Biochemist: What is the target, and what are we starting from? The target is a thioredoxin-like fold domain-containing protein from Ignavibacteria, perhaps only one domain of it: MNIILLITNHCNACARAREQLKDIQSNNPEINADIRHINSFEDKRIFITPAWIVNGELFAYGDIDRDKLISKTKLRKNAVH
The binder is a nanobody of 124 residues, numbered straight along the chain: QVQLVESGGGLVQAGGSLKVSCAASGRISSSYIMAWFRQAPGKEREFVSGINWDGNTVYADSVKGRFTISRDNTKNTVSLQMDSLKPEDTAVYYCAAVDRPYASYDELRDADYWGQGTQVTVSS

Backbone model:
């Protein structure tokens, strides 16, 4: 799974989204994640941050819904040790 | 300086349709975002929909599939077609503008330019 989180500078909602991504990765260490500034992203249809790109498709704006993410991608709810 | 004026609000029965418009006057750069917010009595203003200068659109989940934002750059007008209206859509609808090609949700809520609002009332 590949997650790209798009952000802008001086963005409180982006700061929350970074923490949510960190928490998701701690429970799912196999996730490949990247945080990019929106001005460097090739898909100019996306112009509001934070934006979550999951496997190359826009998934959500703002705070992530983890239950929806799990159901669409079949992620584990808890980390496997 | 930019001035925004909303129009087209009114009273409509649930299940009905209404179109609100926002006319911009003054100098706007070629790279800007127009957005609709709404505020019901006793509630905070909430984001409804946005459109950039390229015509790309964003919708709040609560209105997706029912509302359509569009723009006419020749008239500097942004419109919101509201279909399948519910009593919960009752609010003052404000247009806002941010003179930048990208924005966070925080920046949209604190936009540089605001209209005075137009009332939309949906009766049950």

Structural biologist: One caution first: nobody has measured binding here, so every structure and every effect we discuss comes from a structure prediction model. In the modelled complex, the centre of the site is the target's loop at F47, I48 and T49. From CDR1, I33 packs against F47. From CDR2, N52, N56 and V58 reach the same loop, with N56 also against R45. CDR3 covers the most ground: Y102 lies over I38, N39 and F47 and hydrogen-bonds to K44, S104 sits against C11, Y105 covers I48, Y61 and G62, D106 meets the start of a helix at N12 and A13, and L108 rests on I48. The backbones of A103 and Y105 also pair with the target's loop backbone.

Biochemist: Take Y102D/L108F first. Y102 has the broad contacts you just described, and L108 packs on I48. Would you expect this mutant to destabilise the complex?

Structural biologist: Yes, it is predicted to be less stable than the starting design, which stays the best design so far. The model settles on no reliable position for D102 or F108, so there are no new contacts to read. A likely factor is that aspartate gives up the aromatic surface tyrosine offers F47 and I38, but the two replacements came together and can't be separated.

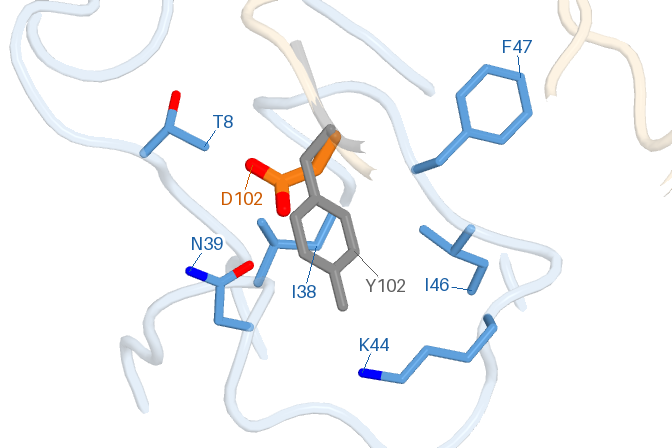
Y102→D in close-up, with the old side chain in gray, the new one in orange and target residues including I38, N39, K44 and F47 in blue. Here and below, any dashes link polar atoms that lie close in one sampled model; the text follows the consensus of the predictions, so the two can differ.

Biochemist: Next, N56G/T57Y in CDR2. N56 packs on R45 and F47, while T57 only grazes F47. True or false: this mutant would outperform the starting design?

Structural biologist: True, it is predicted to bind better, and it becomes the best design so far. G56 and Y57 themselves make only light contact with R45 and F47. The gains are nearby: N52's side chain now hydrogen-bonds to the backbone of K44, D54 packs on K44, and Y102 reaches T8. In exchange, V58 loses F47 and D106 loses its hydrogen bond to A13's backbone. Acidic D54 beside basic K44 is a plausible part of the benefit, though the pair can't be split.

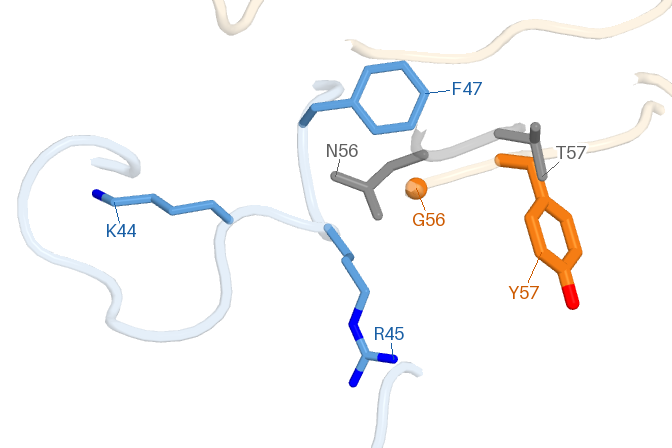
N56→G and T57→Y, shown with target residues K44, R45 and F47.

Biochemist: Now G56I/Y105R on that design. G56 barely meets R45 and F47; Y105 packs on I48, Y61 and G62 and pairs with T49 through its backbone. How does this alter recognition of the target?

Structural biologist: Recognition is predicted to worsen severely, so the best design so far is unchanged. Neither I56 nor R105 gets a dependable placement. Arginine would put a charge where an aromatic ring had covered I48 and Y61, which may be a problem, but this mutant alone can't say which replacement does the harm.

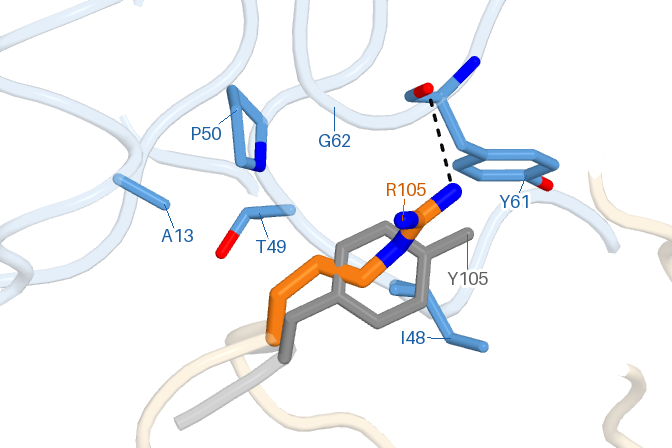
Y105→R, shown with target residues including I48, T49, Y61 and G62.

Biochemist: What about G55V alone? G55 just brushes R45. Is predicted binding lower or higher?

Structural biologist: Lower, so the replacement is not kept. V55 actually packs more fully on R45 than glycine did. More contact isn't automatically better contact: a greasy side chain offers nothing to arginine's charge, which may be why the extra touch doesn't pay.

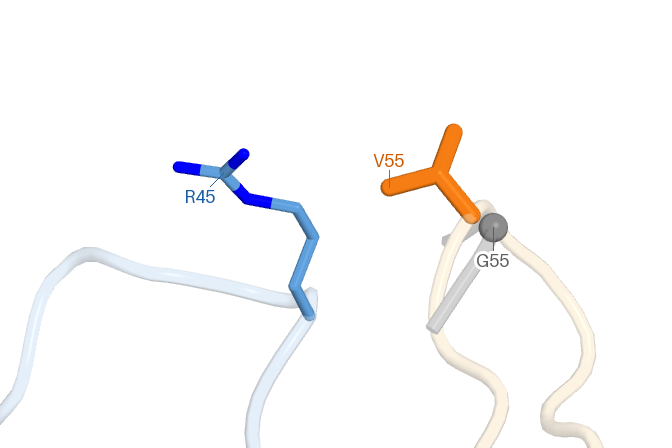
G55→V, shown with target residue R45.

Biochemist: In CDR3, S104Q. The serine packs on C11 and does little else. Would you expect the replacement to destabilise the complex?

Structural biologist: No, the model expects a more stable complex, and this mutant becomes the best design so far. Q104 keeps C11 and adds hydrogen bonds from its side chain to T8 and to the backbones of N9 and H10. Around it, Y102 gains a hydrogen bond to N39 while losing H37, and D106 forms a salt bridge with R16. The inference is that a longer polar side chain can satisfy polar groups in this loop that serine is too short to reach. As a single replacement, it earns the credit itself.

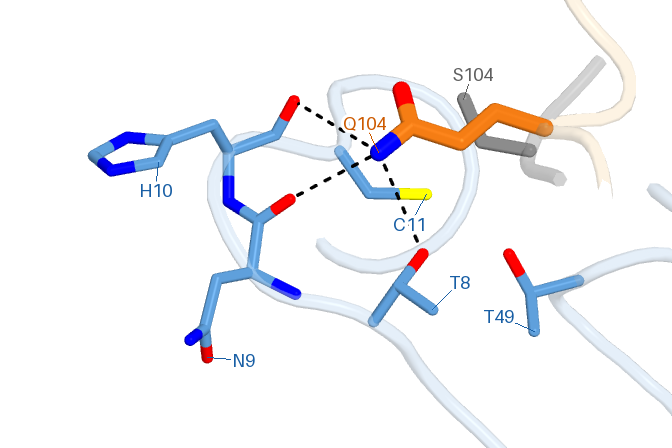
S104→Q, shown with target residues T8, N9, H10, C11 and T49.

Biochemist: Then Y57T/Q104S, which restores both original residues. Y57 only skims F47 and Y61; Q104 has the hydrogen bonds you just listed. True or false: it would outperform the best design so far?

Structural biologist: False; it is predicted to underperform, and both replacements are dropped. S104 retains only C11. The Y102 bond to N39, the D106 salt bridge with R16 and Y105's packing on G62 all disappear, while V58 regains F47 and Y102 regains H37. Losing glutamine's polar reach probably matters, since that replacement helped on its own. The share due to T57, which still only grazes F47, is unknown.

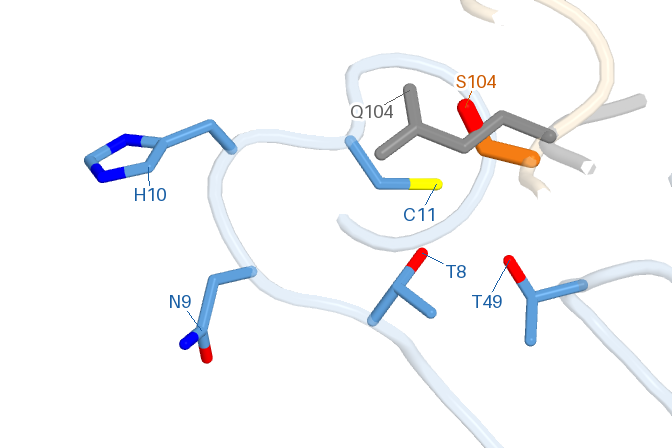
Q104→S, from the mutant that also carries Y57→T, shown with target residues T8, N9, H10, C11 and T49.

Biochemist: And D54Y/Q104S? D54 now packs on both K44 and R45, and Q104 is as before. How does recognition change?

Structural biologist: It is predicted to worsen, so D54 and Q104 stay. Y54 still packs on K44 and R45, but S104 is back to C11 alone, and the same Y102, Y105 and D106 contacts are lost as in the previous mutant. Tyrosine also lacks the negative charge that suits two basic neighbours. That may add to the loss, but this mutant doesn't isolate it.

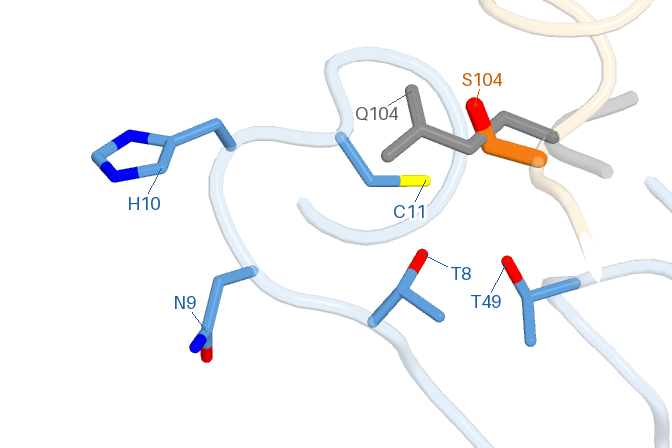
Q104→S, from the mutant that also carries D54→Y, shown with target residues T8, N9, H10, C11 and T49.

Biochemist: Let's test position 56 by itself with G56A. The glycine makes only faint contact with R45 and F47. Is predicted binding lower or higher?

Structural biologist: Much lower, so G56 stays. The model can't place A56 with any confidence, and the contacts don't explain so large an effect. Alanine adds just one methyl group, so perhaps this spot has come to depend on glycine's small size or flexibility.

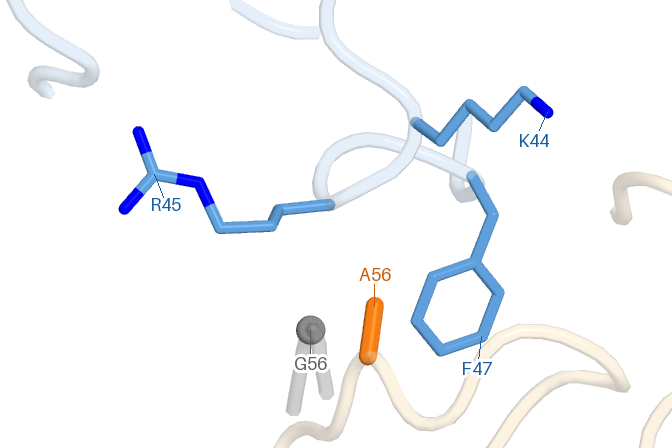
G56→A, shown with target residues K44, R45 and F47.

Biochemist: Y105R also deserves a test alone. Y105 still covers I48, Y61 and G62 and pairs with T49's backbone. Would you expect destabilisation?

Structural biologist: Yes, and the predicted loss is large; Y105 is retained. R105 touches I48, T49 and Y61 only lightly, and the backbone pairing with T49 is gone. So are Q104's bonds to T8 and to N9's backbone, and the D106 salt bridge with R16. This shows the arginine is damaging without any help from position 56, probably because a charged chain is a poor substitute for an aromatic ring here.

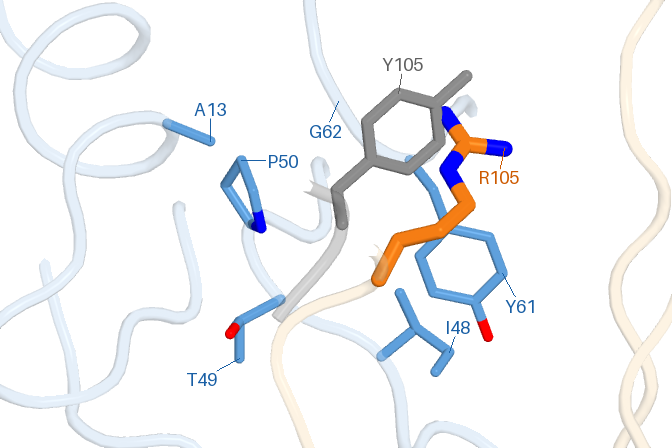
Y105→R as a single replacement, shown with target residues including I48, T49, Y61 and G62.

Biochemist: Consider I33F/G56T. I33 packs on F47 from CDR1, and G56 is the glycine we just discussed. True or false: this one would outperform the best design so far?

Structural biologist: False; it is predicted to fall far short, and neither replacement is carried forward. Neither new side chain is placed reliably. Since even alanine at 56 is predicted to be very costly, T56 may account for much of this, which leaves F33 unjudged.

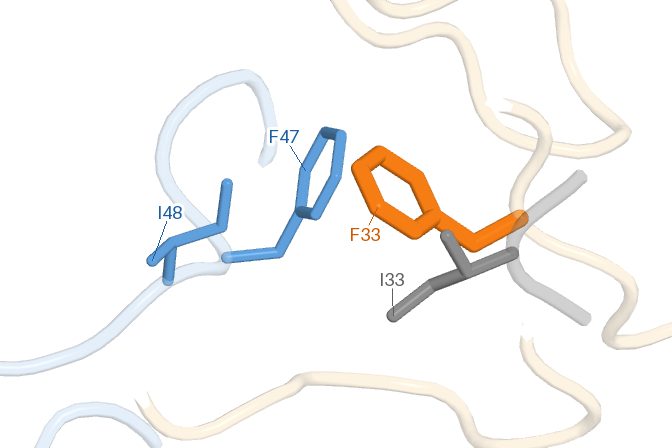
I33→F, shown with target residues F47 and I48.

Biochemist: N52F, then. N52's side chain hydrogen-bonds to K44's backbone, and it packs on F47. How does recognition change?

Structural biologist: It is predicted to become much worse, so N52 stays. F52 has no trustworthy placement. Phenylalanine might seem a natural partner for F47, but it can't make the side-chain hydrogen bond that asparagine makes, and that is the likeliest cost.

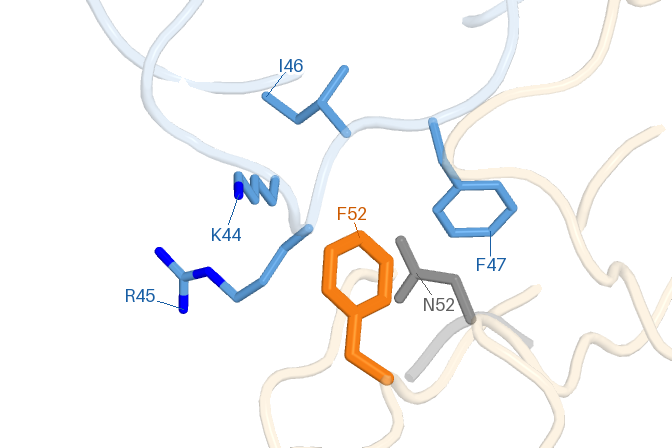
N52→F, shown with target residues K44, R45, I46 and F47.

Biochemist: How about G50Y/L108T? G50 lightly touches F47, and L108 packs on I48. Lower or higher predicted binding?

Structural biologist: Far lower, and both original residues are kept. Neither replacement is confidently positioned. A bulky ring replaces a glycine while a smaller, more polar side chain replaces the leucine on I48. Either could hurt, and nothing here tells them apart.

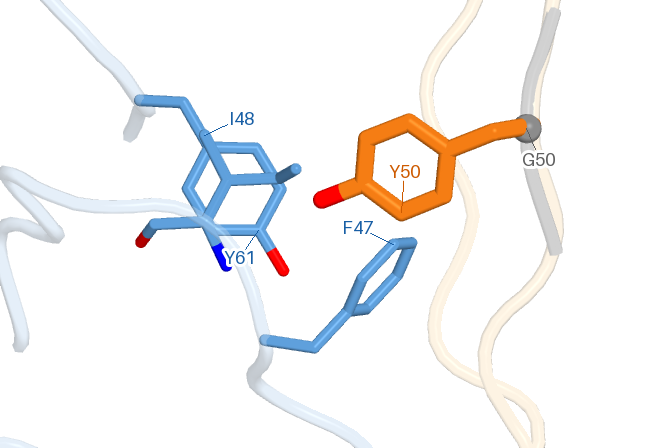
G50→Y, with the variant laid onto the earlier design's pose, shown with target residues F47, I48 and Y61.

Biochemist: Back to 56 with G56L. The glycine's contacts with R45 and F47 are as slight as ever. Would leucine destabilise the complex?

Structural biologist: Yes, strongly, according to the prediction, so glycine remains. L56 isn't reliably placed either. Having F47 nearby doesn't rescue a greasy side chain, which again fits a position that tolerates little beyond glycine in this design.

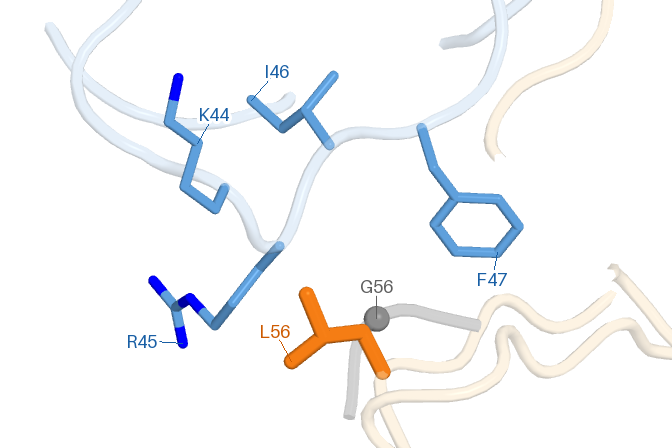
G56→L, shown with target residues K44, R45, I46 and F47.

Biochemist: N52D/Y105F looks gentler. N52 bonds to K44's backbone and packs on F47; Y105 packs on I48, Y61 and G62 and pairs with T49. True or false: it would outperform the best design so far?

Structural biologist: False; a large drop is predicted, and the mutant is set aside. Neither D52 nor F105 is placed with confidence. F105 keeps the ring but loses the hydroxyl, and D52 swaps a neutral amide for a charge. The contacts don't show which matters.

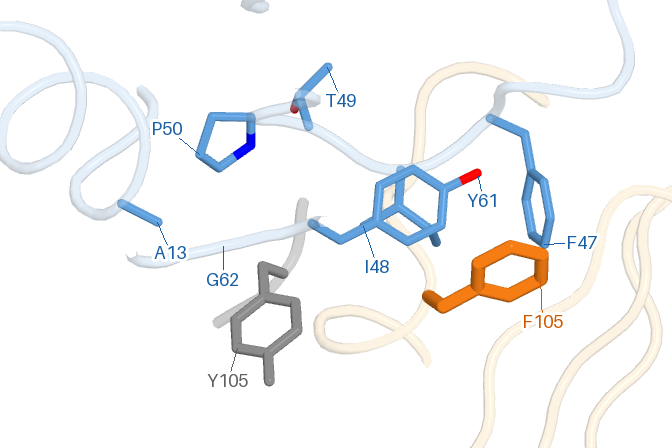
Y105→F, with the variant laid onto the earlier design's pose, shown with target residues including I48, T49, Y61 and G62.

Biochemist: One more at that asparagine: N52R, replacing the same contacts with K44's backbone and F47. What happens to recognition?

Structural biologist: It is predicted to worsen greatly, so N52 stays again. R52 still packs on F47, but the bond to K44's backbone is lost, and D54 comes away from both K44 and R45. Adding a positive charge near two basic residues is a reasonable suspect.

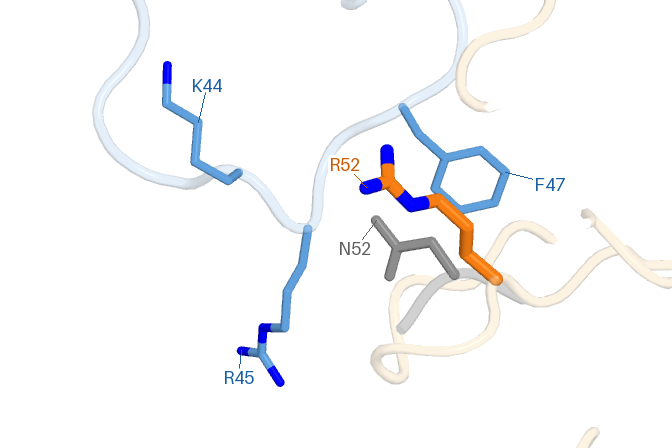
N52→R, shown with target residues K44, R45 and F47.

Biochemist: And V58I/Q104S? V58 packs on I48 and Y61, and Q104 holds T8 and the backbones of N9 and H10 while resting on C11. Lower or higher?

Structural biologist: Lower, by prediction, so neither replacement is adopted. I58 adds F47 to its contacts, but S104 keeps only C11. D54 loses R45, Y102 loses its bond to N39, and D106 loses R16. The missing glutamine is a likely contributor; whether I58 helps or hurts is hidden.

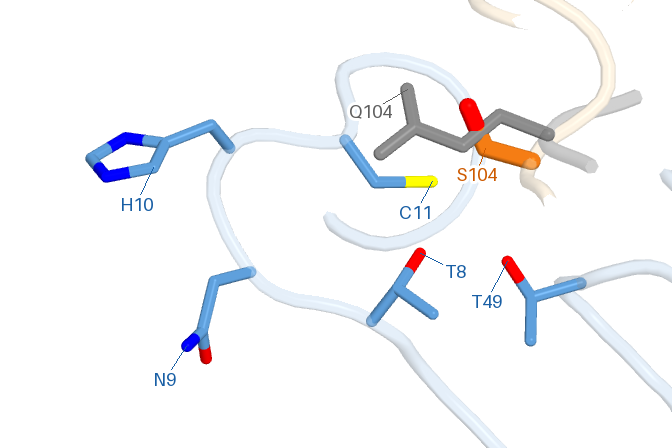
Q104→S, from the mutant that also carries V58→I, shown with target residues T8, N9, H10, C11 and T49.

Biochemist: So which design finishes on top?

Structural biologist: The one carrying N56G, T57Y and S104Q. It is predicted to be far better than the starting design, though the model is only moderately confident in its interface. The final sequence is: QVQLVESGGGLVQAGGSLKVSCAASGRISSSYIMAWFRQAPGKEREFVSGINWDGGYVYADSVKGRFTISRDNTKNTVSLQMDSLKPEDTAVYYCAAVDRPYAQYDELRDADYWGQGTQVTVSS

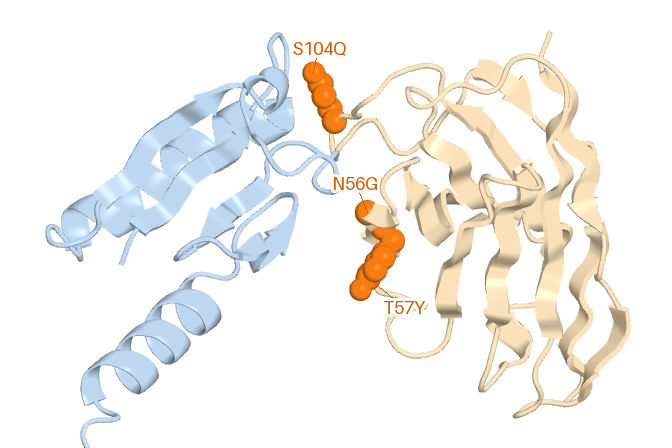
The whole final complex, with the target in pale blue, the binder in pale orange and the side chains that differ from the start as orange spheres.

Biochemist: What does this target want from a binder, then?

Structural biologist: The predictions favor a binder that fits the F47–T49 loop and reaches polar partners on either side. At 104, they favor glutamine: it helped alone, and every mutant that reverted it to serine fell back, though always alongside another replacement. At 105, keep tyrosine over I48 and Y61; arginine fails alone, while phenylalanine was tried only with N52D. At 52, keep asparagine, because phenylalanine and arginine each fail alone. At 56, glycine is favored now that its neighbours have changed: alanine and leucine both fail alone, although the starting asparagine was never retested there.

Other positions are less certain. An acidic D54 suits K44 and R45, and D106 can pair with R16. Y102, L108, I33 and V58 offer nonpolar surface to the loop and its surroundings, but their replacements were never tested alone. Avoid adding positive charge beside K44 and R45, avoid valine at 55, and don't assume that a larger or greasier side chain will improve the fit.